Client: The target is a polymorphic toxin-type HINT domain-containing protein from Actinomycetes.

Its sequence is: VDAADLRAGQWLRTSAGTHVQISATRQWTEPAQVHNLTIDDIHTYYVVAGNTPVLVHNCTTDLYRVSPIDRGSSELDHGLDPRNHPLDFDEGLDGSAYFGNRARVEDYASQHRDSHGQGFKVAVPTKWLRKNNIEPIEDFLNEGAVEYAIPSHLFDEFNTFPRTPWKPGGA

The starting nanobody is: QVQLVESGGGLVQAGGSLRLSCAASGFPVRRYIVAWYRQAPGKEREWVAAIYPSGGFRKYADSVKGRFTISRDNAKNTVYLQMNSLKPEDTAVYYCYVLIYDEYWGQGTQVTVSA

Backbone model:
């Protein structure tokens, strides 16, 4: 498969035998030469499959959320607003927006149907989570489910990641 | 070093109330799921309630819904279990629990509900 034919959402096999999902392809202007790519003023790079490691910077983690109903679609459409996530230790508010993997947020949504409405997911670069010390919080009551706390000082960068609508209760 | 210390157990008449405390050290309770479990004599340890970092999300076993309330005080780094309308079948050792790569349990606090 030529590099130009790869699209976000496709899966590649790494040299370790695991599979990674292409989250995005990017082009930028620099002279460079890579296998299966010819570039004058535009760069696109990744490691082609077939015993060659694939691009690690294209690995993403999907983070899911259902918004409080009074926010409508605003978090999907415009991203997180720090004013909705104040830091107030006396009120138990930690300044974070909470996300989860699909399993966690399905469980959450099923118990909050009257108070939460718009679901969405964010394709977050996996390295970004590590860089910012955002570790999954394991839900030991729902095997395989995890939570992520995104602190409000990171919202500007977090809001640049792709968001797509998602509906709890689907396959 | 992660530690959990339960307190507040005791003997109470049926219909009464108790509040259990789980004082945590070595980690902030606001960042982790903290749960209460209980173990009656001769029975397996069973989950009772949990509070999630999202603050508003709490889960309860069916046997305690409407009677027990889990809460936390982030400033004191403490999780509470308010137990109302207690029944003799609530008699058990109550344990606080957190998973931070490894499991951590408190020593337990005895709750005895007399008829």
């Amino acid at each position: 498969v030529d590099a130009a034919d790869l699209r976000a959402g496709q899966w590649l096999r790494t040299s370790a035998g695991t599979h990674v999902q292409i989250s995005a392809t990017r082009q930028w202007t620099e002279p460079a030469q890579v296998h299966n790519l010819t570039i004058d003023d535009i760069h696109t790079y990744y490691v082609v499959a077939g015993n060659t490691p694939v691009l690690v910077h294209n690995c993403t983690t999907d983070l899911y959320r259902v918004s409080p109903i009074d926010r409508g679609s605003s978090e999907l459409d415009h991203g997180l607003d720090p004013r909705n996530h104040p830091l107030d230790f006396d009120e138990g508010l930690d300044g974070s927006a909470y996300f989860g993997n699909r399993a966690r947020v399905e469980d959450y949504a099923s118990q909050h149907r009257d108070s939460h409405g718009q679901g969405f997911k964010v394709a977050v670069p996996t390295k970004w989570l590590r860089k910012n010390n955002i570790e999954p919080i394991e839900d030991f009551l729902n095997e395989g489910a995890v939570e992520y706390a995104i602190p409000s000082h990171l919202f500007d960068e977090f809001n640049t990641f792709p968001r797509t609508p998602w509906k709890p209760g689907g396959a | 070093q992660v530690q959990l210390v339960e307190s507040g157990g005791g003997l109470v008449q049926a219909g009464g109330s108790l509040r259990l405390s789980c004082a945590a050290s070595g980690f902030p309770v606001r960042r982790y799921i903290v749960a209460w479990y209980r173990q009656a004599p001769g029975k397996e340890r069973e989950w009772v309630a949990a509070i999630y970092p999202s603050g508003g999300f709490r889960k309860y076993a069916d046997s305690v819904k409407g009677r027990f309330t889990i809460s936390r005080d982030n400033a004191k780094n403490t999780v509470y279990l308010q137990m109302n309308s207690l029944k003799p079948e609530d008699t058990a050792v109550y344990y606080c629990y957190v998973l931070i790569y490894d499991e951590y349990w408190g020593q337990g606090t005895q709750v005895t509900v007399s008829a």

Consultant: All the structures and binding changes we discuss are computed predictions, not laboratory measurements.

Client: What does F57D, in the binder's CDR2, do?

Consultant: Predicted affinity increases. Phe57 lies against the target's Arg104, Tyr108, Gln111 and His112. Asp57 still touches Tyr108, but forms a salt bridge with Arg104 and a hydrogen bond to His112, which suggests that this polar patch prefers a carboxylate to a hydrophobic ring. Elsewhere, binder Arg31 pairs with target Asp94 and binder Ser54 hydrogen-bonds to Arg104, although binder Lys59 now sits near that arginine's positive charge. This candidate becomes the reference, the design on which we build and against which we compare.

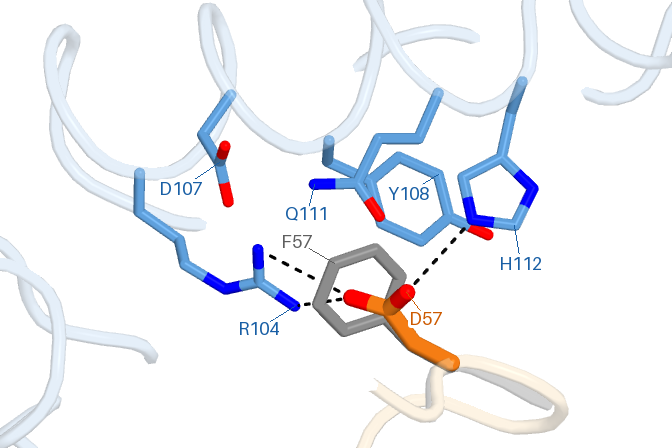
F57D among target Arg104, Asp107, Tyr108, Gln111 and His112, with the old side chain gray, the new one orange and the target's residues blue. Throughout, dashed lines are the polar contacts of just the one model drawn; a bond that most other predictions lack is treated as absent in the text.

Client: What about K59R, in the same loop?

Consultant: It is predicted to impair binding. Like lysine, arginine makes a salt bridge with target Asp107 while lying close to the similarly charged Arg104. It also reaches target Gln111, but binder Asp57 loses its hydrogen bond to His112. In this setting, the bulkier group may cost its neighbor more than it adds. The reference keeps Lys59.

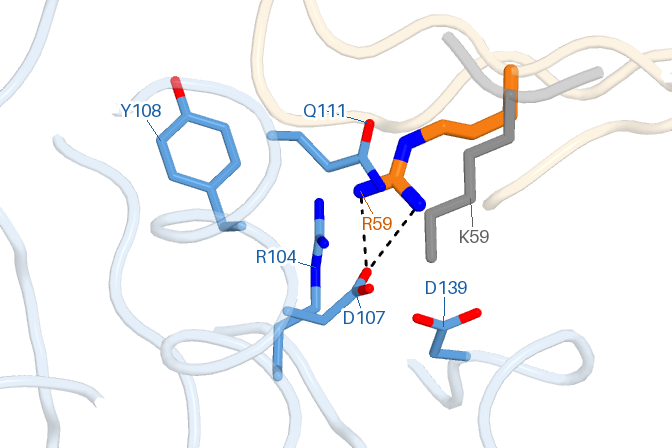
K59R with target Arg104, Asp107 and Gln111.

Client: How does Y97D in CDR3 fare?

Consultant: Predicted affinity decreases sharply. Tyr97 rests against Phe140 in a target loop, whereas the aspartate candidate cannot be placed reliably on the target. A small, charged side chain is probably a poor partner for a phenyl ring, since it gives up water without finding a polar replacement.

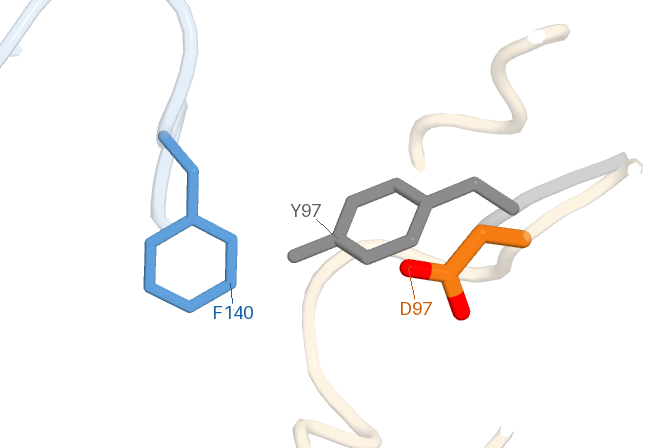
Y97D beside target Phe140.

Client: And Y97T at that position?

Consultant: That is predicted to be harmful, though less so than aspartate. Threonine still touches Phe140, presumably covering it less well than a ring does. Hydrogen bonds also disappear elsewhere: from binder Ser54 to target Arg104, from Asp57 to His112, and from framework Asn74 to the backbone of target Gly92. Tyr97 stays.

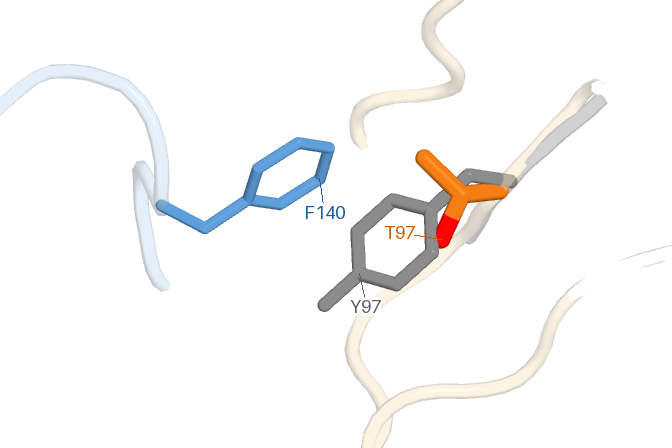
Y97T next to target Phe140.

Client: Back in CDR2, what happens with Y52K?

Consultant: It is predicted to be very damaging. Tyr52 lies against the target's Arg104 and Asp139 and hydrogen-bonds to the latter. With lysine, no dependable arrangement of the complex emerges. Lysine could in principle pair with Asp139, but losing the ring and bringing a positive charge toward Arg104 may outweigh that.

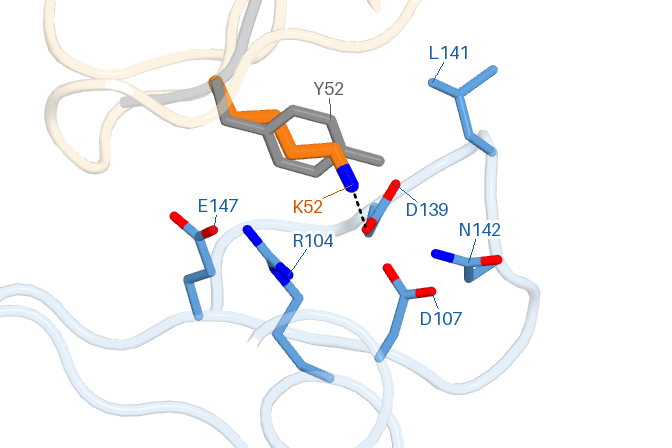
Y52K with surrounding target residues, including Arg104, Asp107 and Asp139.

Client: What about the opposite charge, Y52D?

Consultant: Predicted affinity again decreases steeply. The binding geometry is too uncertain to read new contacts from it. An aspartate might suit Arg104, but would risk repelling Asp139. Since both charges fare badly, I infer that this spot favors a neutral ring able to lie against both residues and donate a hydrogen bond. The reference retains Tyr52.

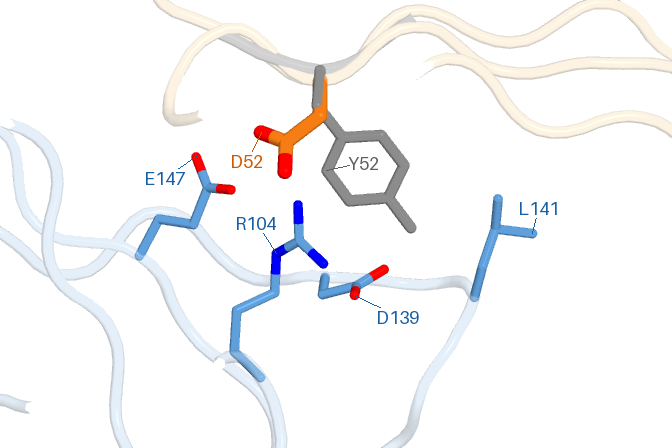
Y52D laid onto the reference's pose, with target Arg104, Asp139, Leu141 and Glu147.

Client: What does D57L give?

Consultant: It is predicted to impair binding severely, so Asp57 remains. Leucine can make neither the salt bridge to target Arg104 nor the hydrogen bond to His112, and the candidate has no convincing docked position. Together with the earlier phenylalanine, this suggests that hydrophobic bulk is a poor substitute for those polar interactions.

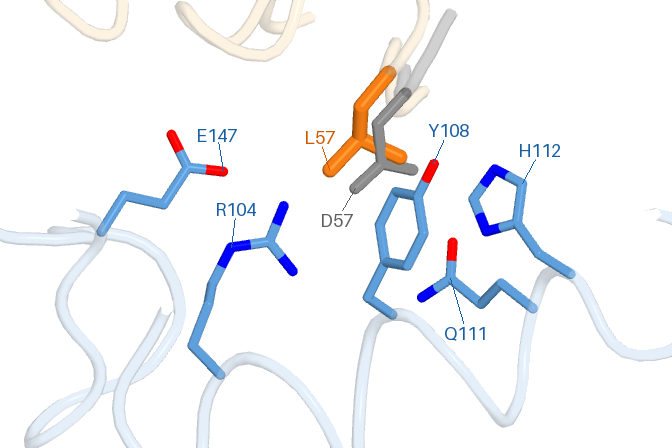
D57L with target Arg104, Tyr108 and His112.

Client: Suppose we make G55E/K59R together in CDR2?

Consultant: Predicted affinity increases greatly, and the pair enters the reference. Gly55 has no consistent partner, while Glu55 makes a backbone hydrogen bond with target Tyr108. Arg59 keeps the Asp107 salt bridge and adds contact with Gln111. The loop's other contacts change too: binder Ser54 trades target Tyr98 and Arg104 for Tyr108, and binder Pro53 leaves target Ile137.

This candidate differs from the unfavorable K59R candidate only by G55E, so glutamate is predicted to help when Arg59 is present. It forms no salt bridge, and may act by changing how the loop sits against the target helix.

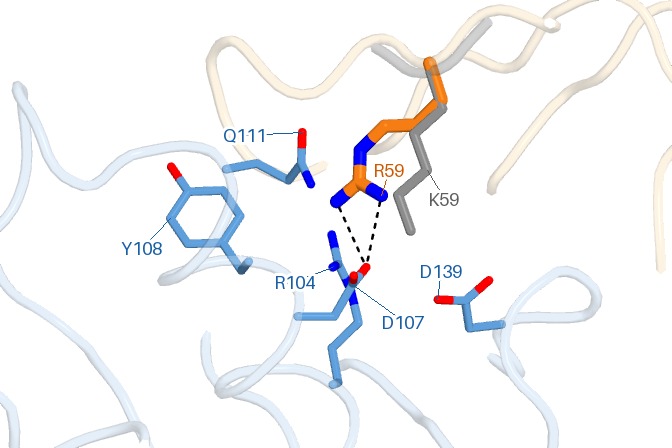
The K59R substitution of G55E/K59R, with target Arg104, Asp107, Tyr108 and Gln111.

Client: How about L99I in CDR3?

Consultant: It is predicted to be highly damaging and is dropped. Leu99 fits against target Glu138 and Phe140, but its isomer yields no trustworthy complex. The two are similarly hydrophobic, so shape is the likely issue: isoleucine branches closer to the backbone and may not fit the same space.

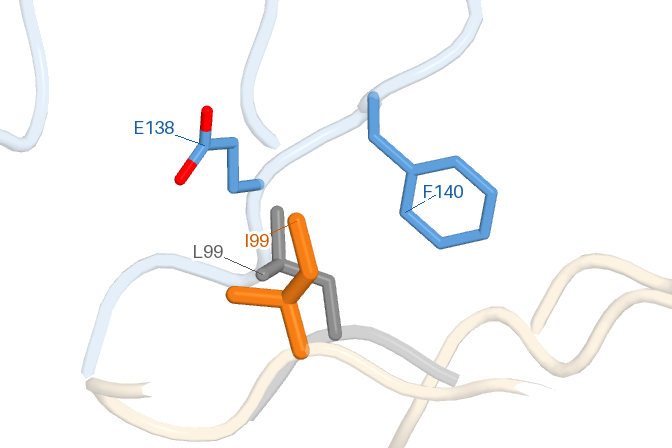
L99I beside target Glu138 and Phe140.

Client: And Y101K, further along CDR3?

Consultant: This one is predicted to be advantageous and is carried forward. Tyr101 hydrogen-bonds to target Glu135 in the starting design, but has no lasting contact in the current reference. Lys101 only grazes Glu135. Attraction between their opposite charges is plausible, though so faint a contact does not really explain the gain.

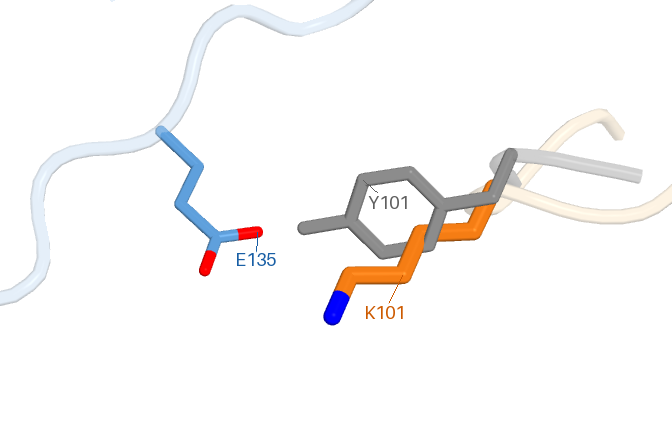
Y101K with target Glu135.

Client: What comes of D57N/Y97S, spanning CDR2 and CDR3?

Consultant: A large decrease in predicted affinity, so neither is kept. The complex is too uncertain to assign contacts. Asparagine removes the charge that pairs with target Arg104, and serine removes the ring that meets Phe140. Either loss could matter, and this candidate cannot separate them.

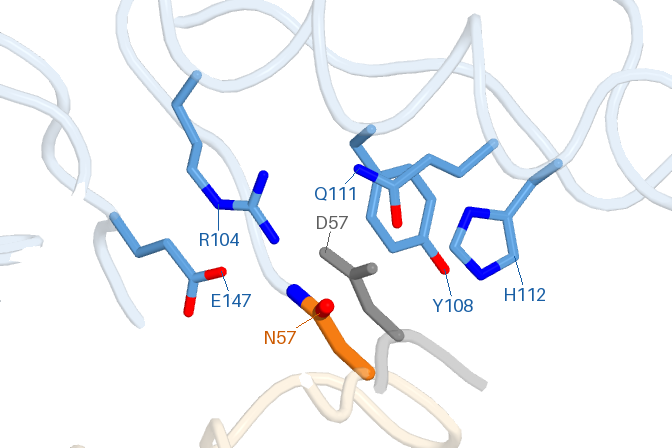
The D57N substitution of D57N/Y97S, with target Arg104, Tyr108 and His112.

Client: What is the prediction for G56D/R59F in CDR2?

Consultant: The pair is predicted to be very harmful. Gly56 makes a backbone hydrogen bond with target His112, whereas Asp56 finds no stable partner. Phe59 still touches Gln111 but cannot form the salt bridge to Asp107. Binder Ser54 and Glu55 also lose hold of target Tyr108, although Ser54 regains Tyr98 and Asp57 regains its hydrogen bond to His112. The cause could be the lost charge pair, the lost flexibility of glycine, or both. The reference stands.

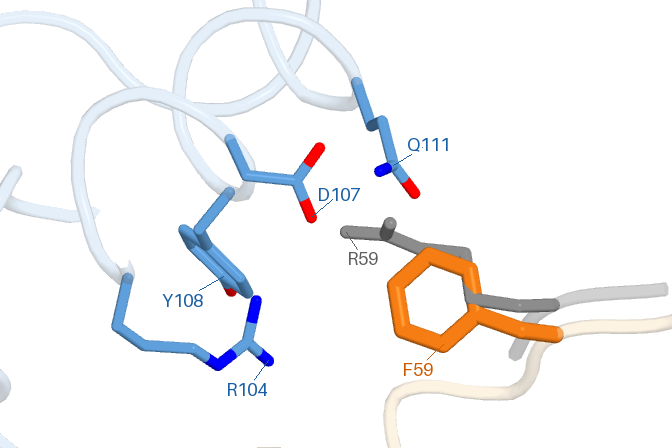
The R59F substitution of G56D/R59F, with target Arg104, Asp107, Tyr108 and Gln111.

Client: What if R59K puts the original lysine back?

Consultant: Predicted affinity decreases, so Arg59 stays. Lysine preserves the salt bridge with target Asp107 but loses Gln111, and binder Asp57 now lies near the negative charge of Asp107. A new salt bridge from binder Lys101 to target Glu135 apparently does not compensate. Lysine is favored earlier and arginine here, so the preference depends on the rest of the binder, most plausibly on nearby Glu55.

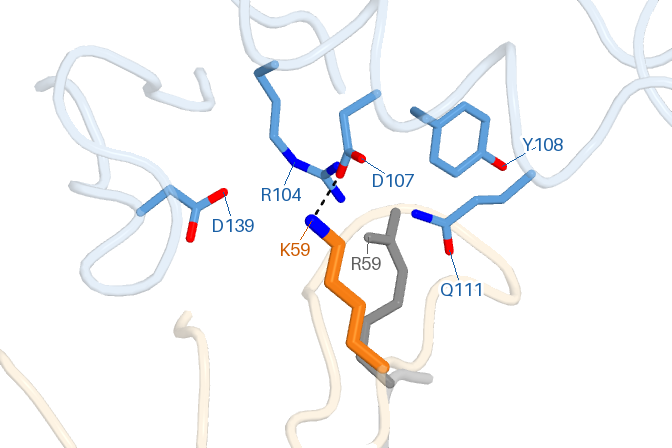
R59K with target Arg104, Asp107 and Gln111.

Client: How does S54L/Y97H, in CDR2 and CDR3, compare?

Consultant: It is predicted to improve binding and becomes the reference. Ser54 touches target Tyr108 and hydrogen-bonds to Glu147. Leu54 lies against both Tyr98 and Tyr108, with a backbone hydrogen bond to Glu147, while His97 maintains the contact with Phe140. Binder Ala75 also meets target Glu91, Asp57 takes over from Gly56 in hydrogen-bonding to His112, and Leu99 loses Glu138.

Leucine plausibly suits the tyrosine rings, and histidine still offers Phe140 a flat face, unlike aspartate, threonine or serine. Neither substitution appears alone, so neither can take the credit.

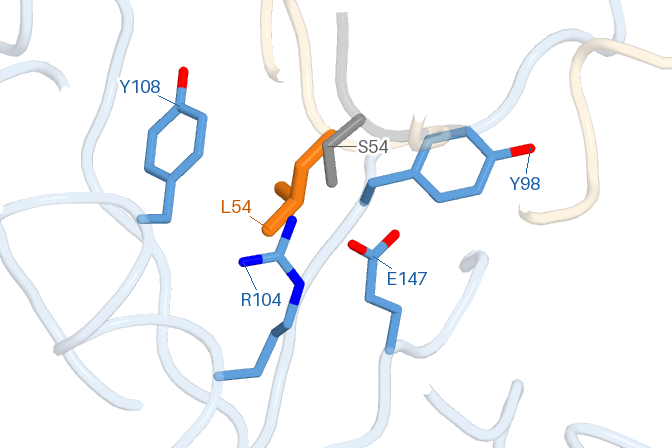
The S54L substitution of S54L/Y97H, with target Tyr98, Arg104, Tyr108 and Glu147.

Client: What about A50F, at the start of CDR2?

Consultant: It is predicted to be strongly damaging. Ala50 just brushes target Leu141, and the much larger phenylalanine makes no persistent target contact. Instead the binder shifts, its Ile33 and Ala35 lose Phe140, and Glu55 loses its backbone hydrogen bond with Tyr108. There is probably no room for a ring in the original arrangement, and alanine is retained.

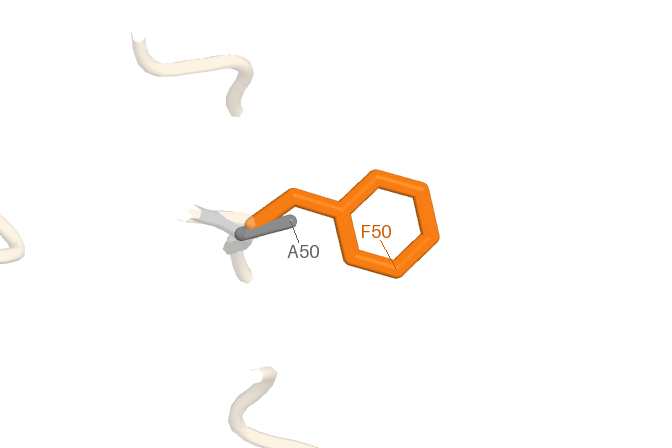
A50F, with the old binder laid onto the new pose and no target residue near enough to draw.

Client: And R31E/L54N, in CDR1 and CDR2?

Consultant: Predicted affinity decreases markedly, and both are discarded. Arg31 lies against target Tyr98 and Ala149, whereas Glu31 scarcely reaches Ile137. Asn54 keeps Tyr98 but gives up Tyr108 and Glu147. Binder Arg30 moves from target Tyr98 to Phe89, and the hydrogen bonds from Glu55 to Tyr108 and Asp57 to His112 disappear. Poorer packing around the target's tyrosines is a reasonable explanation, though I cannot assign it to one substitution.

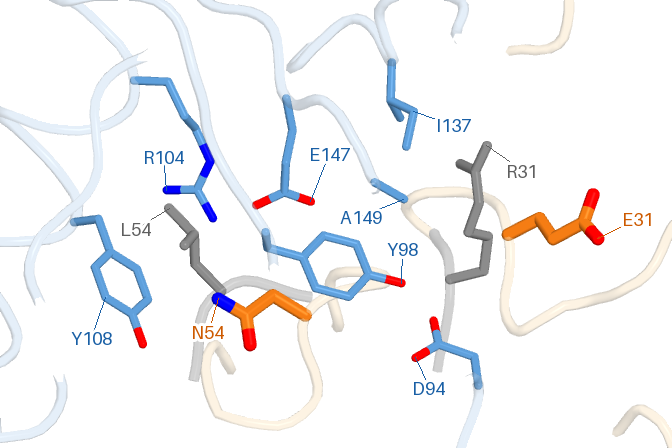
R31E/L54N with target residues including Tyr98, Tyr108, Ile137, Glu147 and Ala149.

Client: Which design is best overall?

Consultant: The one carrying S54L/G55E/F57D/K59R/Y97H/Y101K. Its predicted affinity is far above that of the starting nanobody, and its interface is modelled with confidence.

Its sequence is: QVQLVESGGGLVQAGGSLRLSCAASGFPVRRYIVAWYRQAPGKEREWVAAIYPLEGDRRYADSVKGRFTISRDNAKNTVYLQMNSLKPEDTAVYYCHVLIKDEYWGQGTQVTVSA

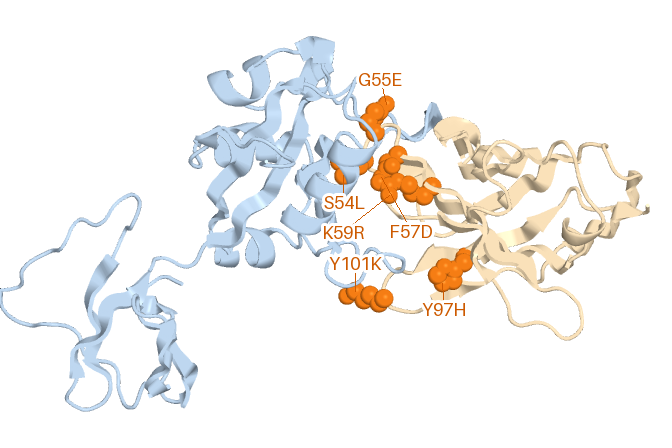
The whole final complex, with the target pale blue, the binder pale orange and the side chains that differ from the start as orange spheres.

Client: So what does this target want from a binder?

Consultant: Along the target's helix around Arg104, the predictions favor matched charges: binder Asp57 for Arg104 and nearby His112, and a positive residue at 59 for Asp107. Arginine is preferred there in designs carrying Glu55. Binder position 52 favors tyrosine, spanning target Arg104 and Asp139.

Around target Phe140, they favor a snug, largely hydrophobic surface made of binder Ile33, Ala35, Tyr37, Leu99 and a ring at 97, either tyrosine or histidine, with Trp47 against target Leu141. Target Tyr98 is covered by binder Arg30, Arg31, Pro53 and Leu54, which also reaches Tyr108, although the evidence for positions 31 and 54 comes only from paired substitutions. Lysine is favored over tyrosine at 101 for less clear reasons.

The predictions argue against a charge at 52, a hydrophobic residue at 57, a small polar or acidic one at 97, isoleucine at 99 and bulk at 50. They also disfavor giving up Gly56 and the positive charge at 59 together. As position 59 shows, a substitution is worth reconsidering once its neighbors change.